Engineer: The target is an SGNH hydrolase-type esterase domain-containing protein from Alphaproteobacteria: MGGASAHADEAKRILVFGDSNSWGWKAKLEAFPVERFGDDERWAGVMATGLGEDYTVIVDGLNGRTTDLDFGEDLGALAAEDFNGAKDLPEVLAKNLPLDLVVVMLGTNDAQAQFDRNADQVAQGAMHLVDIVRNINGGVLTTYGTPKVLLVTPPPMGDISKTPLSANMAGGVEISQQFADAFDRAAKLANVPVFDAGSVIGTSGIDGIHLTAEEHAILGKAVAKQIEAGVLVN

The starting nanobody, numbered sequentially along its chain, is: QVQLQESGGGLVQPGGSLRLSCAASGSISSYYLLGWYRQPPGKQREWVATITLYGRTAYADSVKGRFAISRDNAKNTVYLQMNDLKPEDTAVYYCNAFDFTDNSWGQGTQVTVSS

Predicted starting complex, target first:
């Protein structure tokens, strides 16, 4: 360990790439307009606090983001393809390089009824993102190294029977209950580190889709511990 | 902003039916979510039914199989057909329209189910 050398500019750089749960969607009865947890309450912010000042954490969460699927239509200010994680990730990487680690938590929005995916297909969408990270090469006119990847399996959805968001999630709870096994199988075949968020949290809040403040805190601490245990550090 | 006005509420006996209407002052064809909520006496407002831009519908478990939401874009109107009404359906019913630039609520219409 290097100790007190002058390395403030050499903090390890982590990108969190996710959806509404990484953006910090705070669930409420009406669903819309969306409310948001504070920066230090969201799981990636909790993770950053746990890791401390030797790390810089960049959070790129987008409400509705899928692994690699276009929406069927434009939504709000964005075009249908803007929700496709695989289309967005190359630009996000290029803007934020150099990176030591990319943490991906996506898949919940793939379970929307419009996409007709089973859990193995969702896991393959997540592996598409891993492949993009592993093949990002140098950035735009730069020669930065390839980041490592940590896959975080989204937790299963809970009780969606009391939210208008259930209209888009028919069958999605059942699909999400299979995420742990599907993501584990895919990640092991590709030798990708994977952490199952469902091993430490569920989604017990009012809408059954979005994390509570406590679930954010638990997940953030757990992922920080995973990173400190050697995903990034030899 | 669209203005919403509910109608069709009233007093009905258990087992009866009502059809609520929500008339909009402008086009609803682009609204991502249209829905009905209700506030029972002394309780918090709760979700009842939603119809998406895609035409998909969803219902709270307490009304599933008894209520049906629909939209008529040509008339700029959202409906809630309520069948087999029960005393616990007594509430003020509100409609809601959301299209990312507009989140509009109606003023509510009273439904009372009592013998």
């Amino acid at each position: 360990m290097g100790g007190a050398s002058a390395h403030a500019d050499e903090a390890k750089r982590i990108l969190v790439f996710g959806d509404s749960n990484s953006w910090g969607w705070k669930a409420k009865l009406e669903a819309f307009p969306v409310e948001r947890f504070g920066d230090d309450e969201r799981w990636a912010g909790v993770m950053a606090t746990g890791l401390g000042e030797d790390y810089t954490v960049i959070v790129d969460g987008l409400n509705g983001r899928t692994t690699d699927l276009d929406f069927g239509e434009d939504l709000g200010a964005l075009a249908a393809e803007d929700f496709n994680g695989a289309k967005d990730l190359p630009e996000v990487l290029a803007k934020n390089l150099p990176l030591d680690l990319v943490v991906v938590m996506l898949g919940t929005n793939d379970a929307q009824a419009q996409f007709d995916r089973n859990a193995d297909q969702v896991a393959q969408g997540a592996m598409h993102l891993v492949d993009i990270v592993r093949n990002i090469n140098g950035g735009v006119l730069t020669t930065y190294g390839t980041p490592k990847v940590l896959l975080v399996t989204p937790p299963p959805m809970g009780d969606i029977s009391k939210t208008p968001l259930s209209a888009n999630m028919a069958g999605g709870v059942e699909i999400s209950q299979q995420f742990a096994d599907a993501f584990d199988r895919a990640a092991k075949l590709a030798n990708v580190p994977v952490f199952d968020a469902g091993s430490v949290i569920g989604t017990s809040g009012i809408d059954g889709i979005h994390l509570t403040a406590e679930e954010h805190a638990i997940l953030g601490k757990a992922v920080a511990k995973q990173i400190e245990a050697g995903v990034l550090v030899n | 902003q669209v203005q919403l006005q509910e109608s069709g509420g009233g007093l009905v006996q258990p087992g009866g039916s009502l059809r609520l209407s929500c008339a909009a002052s402008g086009s609803i064809s682009s609204y991502y979510l249209l829905g009905w909520y209700r506030q029972p006496p002394g309780k918090q407002r709760e979700w009842v039914a939603t119809i998406t831009l895609y035409g998909r519908t969803a219902y709270a478990d307490s009304v599933k199989g008894r209520f049906a939401i629909s939209r008529d874009n040509a008339k700029n109107t959202v409906y809630l057909q309520m069948n087999d009404l029960k005393p616990e359906d007594t509430a003020v019913y509100y409609c809601n329209a959301f299209d990312f630039t507009d989140n509009s609520w109606g003023q509510g219409t009273q439904v009372t189910v009592s013998s």

Analyst: All structures and effects here come from computation, with none measured in an experiment.

Engineer: The first step makes two substitutions in the binder's CDR2, Y54N and R56F. What happens?

Analyst: The predicted effect is negative, so the starting sequence stays. Tyr54 lies against the target's Glu73, whereas the shorter Asn only grazes Glu73 and Gln114. Phe56 keeps the contact that Arg makes with the target's Gln114 and adds Ala113. That gain may not cover the lost packing, but the two effects can't be separated.

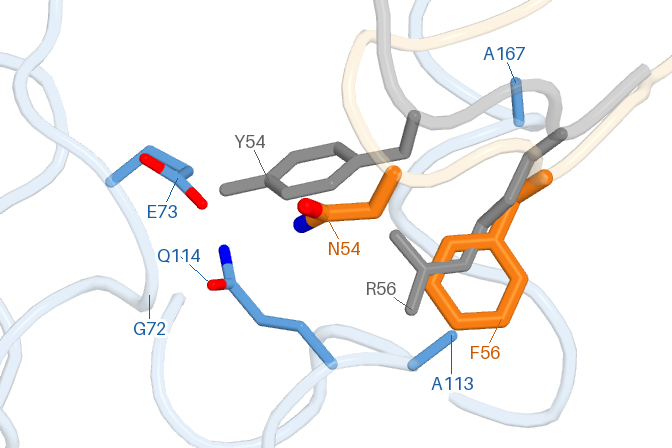
Y54N and R56F near the target's Glu73, Ala113 and Gln114, with old side chains in gray, new ones in orange and target residues in blue. Only one of the repeated predictions is pictured each time, with dashes for its possible hydrogen bonds; the text goes by what most predictions agree on, which may be fewer bonds.

Engineer: What about T52S, also in CDR2?

Analyst: This has a positive predicted effect and becomes the best design so far. Thr52 hardly reaches Ala167 and Asn168 on a target helix, while Ser hydrogen-bonds to Asn168. Dropping the methyl group probably lets the hydroxyl turn toward its partner. The binder's Tyr32 also gains packing on the target's Phe71 and a hydrogen bond to Gln112, although Tyr54 loses Glu73.

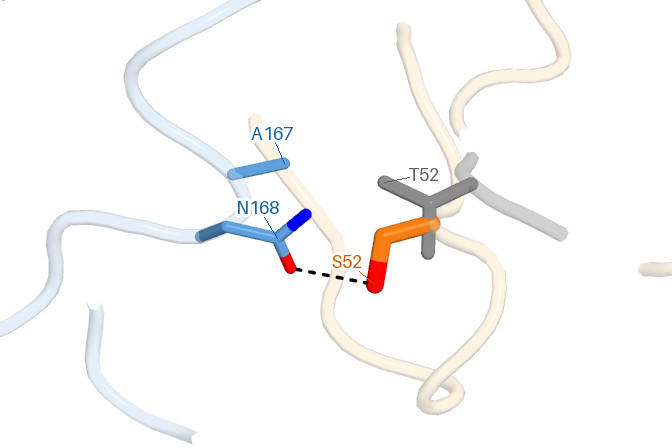
T52S beside the target's Ala167 and Asn168.

Engineer: With Ser52 in place, how do S29R and S30G in CDR1 fare?

Analyst: The predicted effect is strongly negative, and neither is kept. Ser29 has no stable contact, and Arg only brushes the target's Glu73, despite their opposite charges. Gly30 gives up the serine's faint touch on Asp74 and Leu75. The cost may lie in CDR3, where the binder's Asp99 loses Leu75 and Thr101 loses its hydrogen bond to the backbone of the target's Ala77.

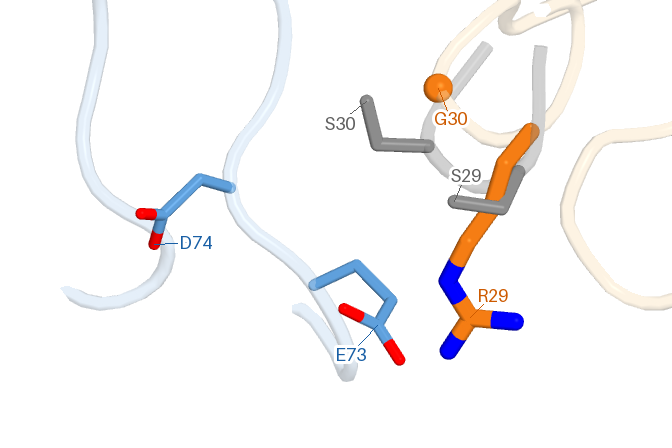
S29R and S30G near the target's Glu73 and Asp74.

Engineer: Suppose S29R is paired with R56T instead.

Analyst: That pair is negative in the predictions and is set aside. Arg29 again just skims Glu73. Thr56 trades the arginine's packing on the target's Ala113 for a hydrogen bond to the backbone of Ala167. Meanwhile the binder's Ser52 still touches Asn168 but loses its hydrogen bond there, which may offset the new one.

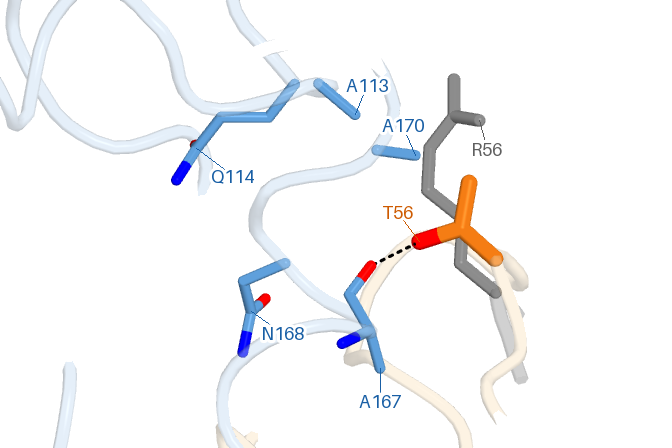
R56T with the target's Ala113, Gln114, Ala167, Asn168 and Ala170.

Engineer: And R56T together with Y54S?

Analyst: Here the predicted effect is positive, and both substitutions join Ser52 in the best design so far. Thr56 bonds to the Ala167 backbone and now also rests against the target's Ala113 and Ala170. A short side chain with a hydroxyl and a methyl plausibly suits this patch of alanines and accessible backbone. Ser54 keeps the tyrosine's contact with Gln114 but not Asn168, while the binder's Tyr32 now bonds to Asn168 through its backbone. The gain belongs to the pair, since neither is tested alone.

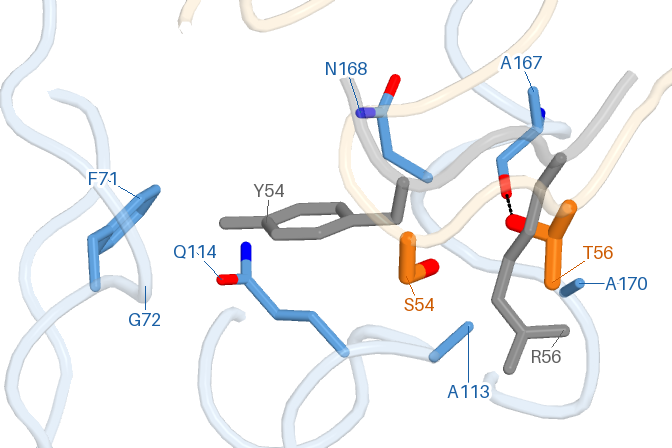
Y54S and R56T among the target's Ala113, Gln114, Ala167, Asn168 and Ala170.

Engineer: What comes of S52Y and T56S in CDR2, with F100S in CDR3?

Analyst: The predicted effect is strongly negative, so all three are dropped. The variant can't be placed reliably on the target, leaving only the old contacts to reason from. Ser52 sits against Ala167 and Asn168, where a tyrosine ring may not fit. Ser56 lacks the threonine's methyl, and Ser100 removes a ring that lies on the target's Leu75 and Phe83. Any of these could contribute.

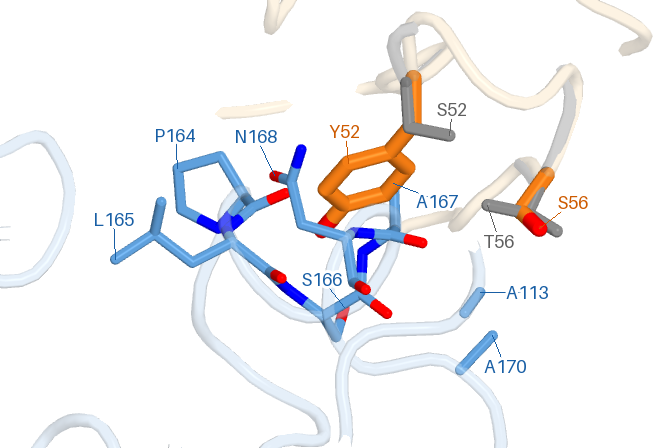
S52Y and T56S laid onto the earlier design's pose, near the target's Ala113, Ala167, Asn168 and Ala170.

Engineer: How about L33T, S52T and D99N, one in each CDR?

Analyst: They are not carried forward, as their predicted effect is strongly negative. Leu33 touches the target's Phe32, Pro164 and Leu165, but Thr retains only Phe32. Thr52 scarcely meets Ala167, consistent with the earlier preference for Ser. Asn99 loses the backbone-to-backbone hydrogen bond that Asp has with the target's Gly76. The whole binder shifts, and its Tyr32 leaves Phe71 and Gln112, so the loss is probably spread across the interface.

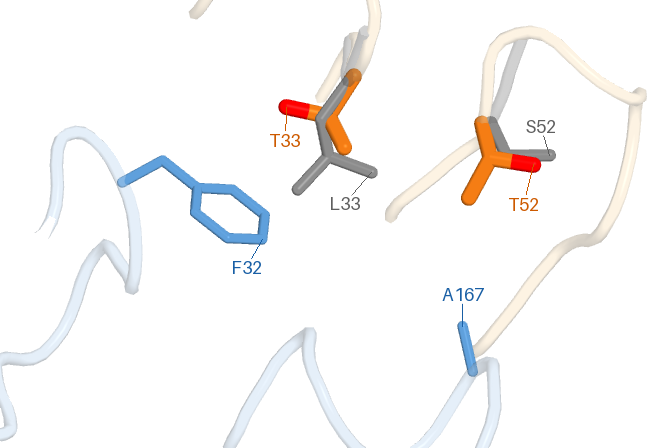
L33T and S52T near the target's Phe32 and Ala167, with the old binder laid onto the new pose.

Engineer: What if S29R and S30G are combined with L33N?

Analyst: This combination has a positive predicted effect, and all three enter the best design so far. Asn33 exchanges the leucine's hydrophobic contacts for a hydrogen bond to the target's Asn168, a natural pairing of amides. The binder's Tyr32 picks up Leu165, Thr50 picks up Ala167, and Leu53 settles against Gln114. Arg29 and Gly30 remain marginal along the target loop from Glu73 to Gly76. Their earlier result makes Asn33 a plausible source of the gain, but CDR2 has changed since then, so it isn't isolated.

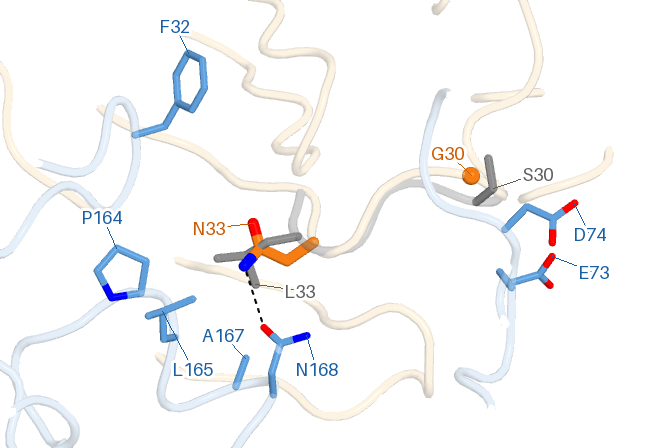
L33N and S30G with the target's Phe32, Glu73, Asp74, Pro164, Leu165 and Asn168.

Engineer: What does N33D do on its own?

Analyst: Its predicted effect is negative, so Asn33 stays. Asp still hydrogen-bonds to Asn168, but the binder's Tyr32 loses Leu165 and its backbone bond to Asn168, and Leu53 loses Gln114. Asp is nearly the same shape as Asn, which suggests that its charge, or its lack of a side-chain donor, unsettles the neighbours.

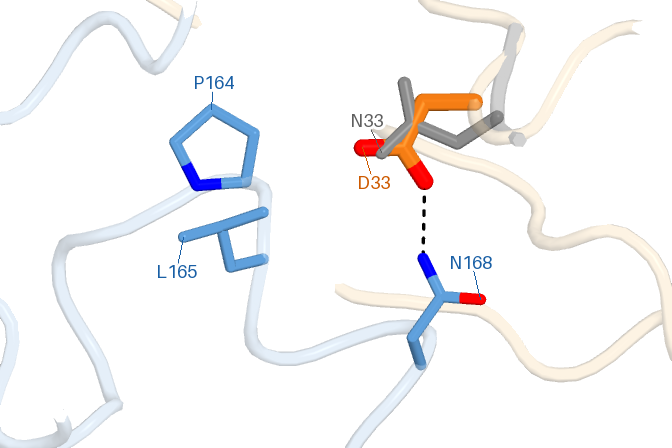
N33D beside the target's Pro164, Leu165 and Asn168.

Engineer: And N33D with L53V in CDR2?

Analyst: Together they are predicted to be strongly negative, and neither is retained. Asp33 keeps its bond to Asn168, with the same losses at Tyr32. Val53 only grazes the target's Glu73, Gln114 and Asn168, where Leu packs against Gln114. The drop is larger than for N33D alone, so the shorter, branched valine seems to add a cost of its own.

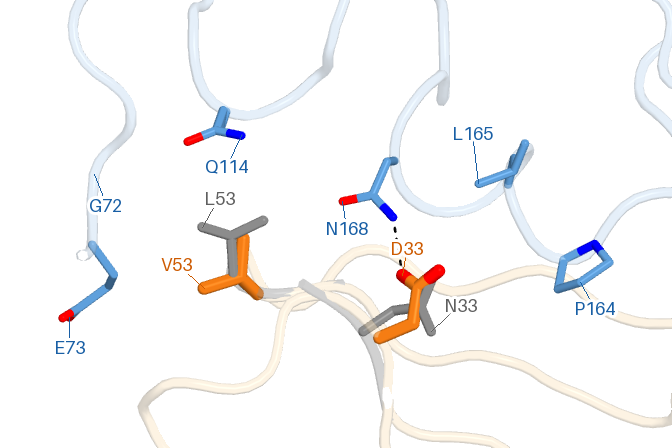
N33D and L53V with the target's Glu73, Gln114, Leu165 and Asn168.

Engineer: What is the effect of L53Y with S54R?

Analyst: It is strongly negative in the predictions, leaving the best design so far unchanged. Tyr53 makes more contacts than Leu, lying against the target's Glu73, Leu75 and Gln114 and hydrogen-bonding to Gln114 and the Gly72 backbone. Arg54, however, has only a glancing touch on Gly72 and Gln114, where Ser sits against Gln114. The binder's Tyr32 loses packing on Gln112 and its backbone bond to Asn168, and Ser52 loses Ala167. The added bulk may gain local contacts by displacing more useful ones.

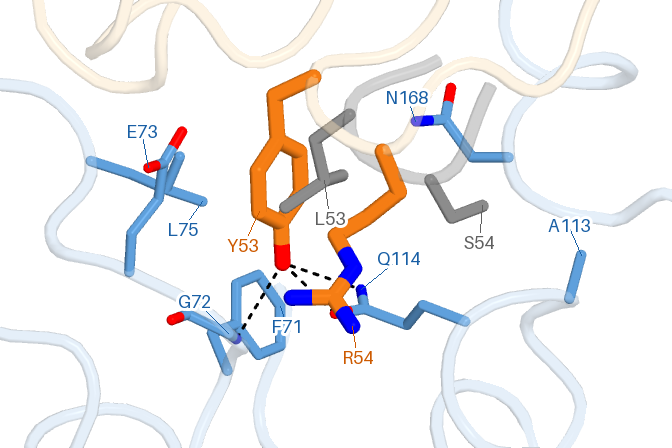
L53Y and S54R near the target's Gly72, Glu73, Leu75 and Gln114.

Engineer: How does the design respond to Y32A with D99N?

Analyst: The predicted effect is strongly negative, so Tyr32 and Asp99 remain. Tyr32 touches the target's Phe71, Leu75, Gln112, Leu165 and Asn168, with hydrogen bonds to Gln112 and Asn168. Ala keeps only Leu75. Asn99 stays on Leu75 but loses the bond to the Gly76 backbone. Removing such a well-connected ring is a likely cause, though D99N may share the cost.

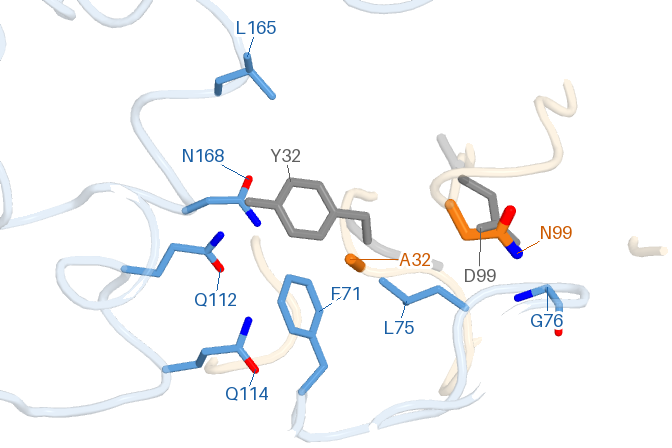
Y32A and D99N with the target's Phe71, Leu75, Gly76, Gln112, Leu165 and Asn168.

Engineer: What about G30K in CDR1?

Analyst: The predicted effect is essentially neutral, and Gly30 stays. Gly skims the target's Asp74, Leu75 and Gly76, and Lys just as lightly skims Glu73, Asp74 and Leu75. The lysine probably stays mostly in solvent, gaining little from the nearby acidic residues.

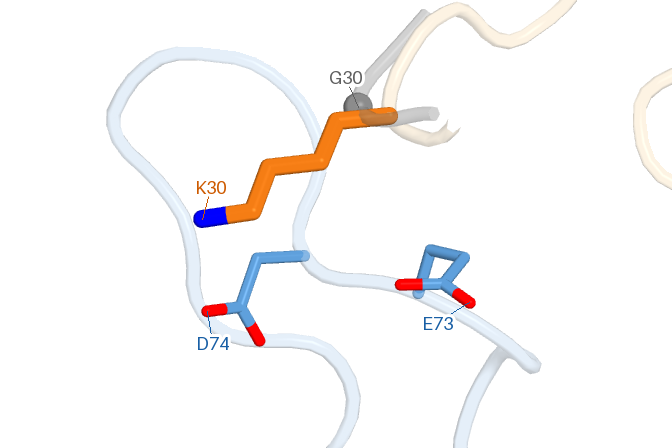
G30K near the target's Glu73 and Asp74.

Engineer: And L53P in CDR2?

Analyst: Proline has a strongly negative predicted effect and is not adopted. The leucine's packing on the target's Gln114 disappears, leaving only a faint contact with Asn168. Proline also restricts the backbone and has no amide hydrogen, so it may distort the loop that carries Ser52 and Thr56.

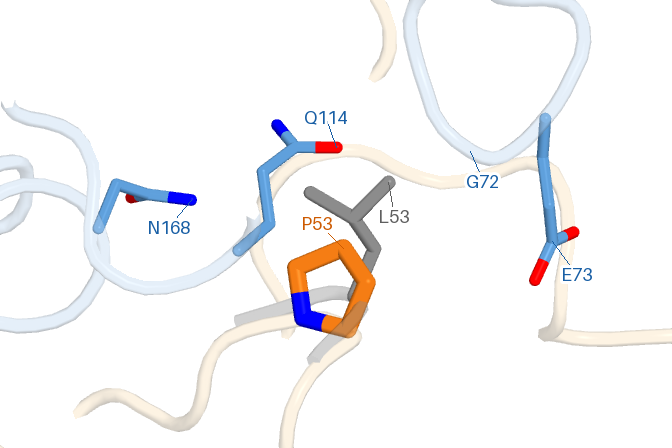
L53P with the target's Gly72, Glu73, Gln114 and Asn168.

Engineer: Which design is best overall?

Analyst: It is the one carrying S29R, S30G, L33N, T52S, Y54S and R56T. Its interface is modelled with confidence, and its predicted binding is far better than that of the start. Its sequence is: QVQLQESGGGLVQPGGSLRLSCAASGSIRGYYNLGWYRQPPGKQREWVATISLSGTTAYADSVKGRFAISRDNAKNTVYLQMNDLKPEDTAVYYCNAFDFTDNSWGQGTQVTVSS

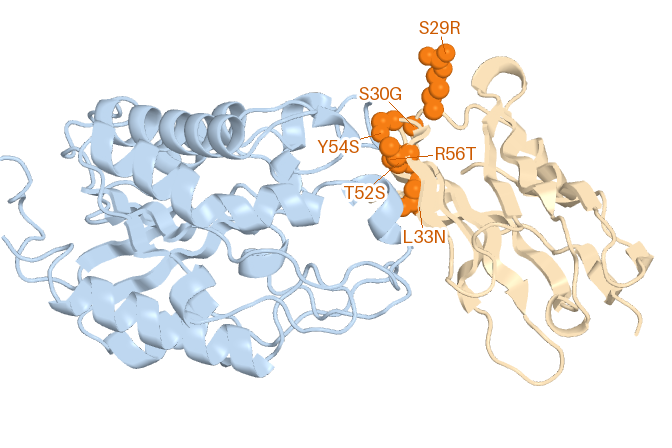
The whole final complex, with the target in pale blue, the binder in pale orange and side chains that differ from the start as orange spheres.

Engineer: What does this target want from a binder?

Analyst: The predictions favor an aromatic hub at binder position 32, where Tyr links the target's Phe71 and Leu75 to Gln112, Leu165 and Asn168. Around the helix bearing Ala167 and Asn168, they favor compact, neutral polar side chains: Asn33, Ser52 and Thr56. Leu53 and Ser54 meet the target's Gln114.

In CDR3, the favored design keeps Asp99 bonded to the Gly76 backbone, Phe100 against Phe71, Leu75 and Phe83, and Phe98 against the target's Phe32. Framework Trp47 covers the target's Lys162 to Pro164, though it and Phe98 are never varied.

The predictions argue against Asp at binder position 33, Thr at 52 and Pro or Val at 53. From combined substitutions only, they also disfavor added bulk at 52 to 54, Asn at 99 and removing the rings at 32 or 100. Positive charge at 29 or 30 shows no clear benefit, and new contacts appear worth little when they loosen Tyr32.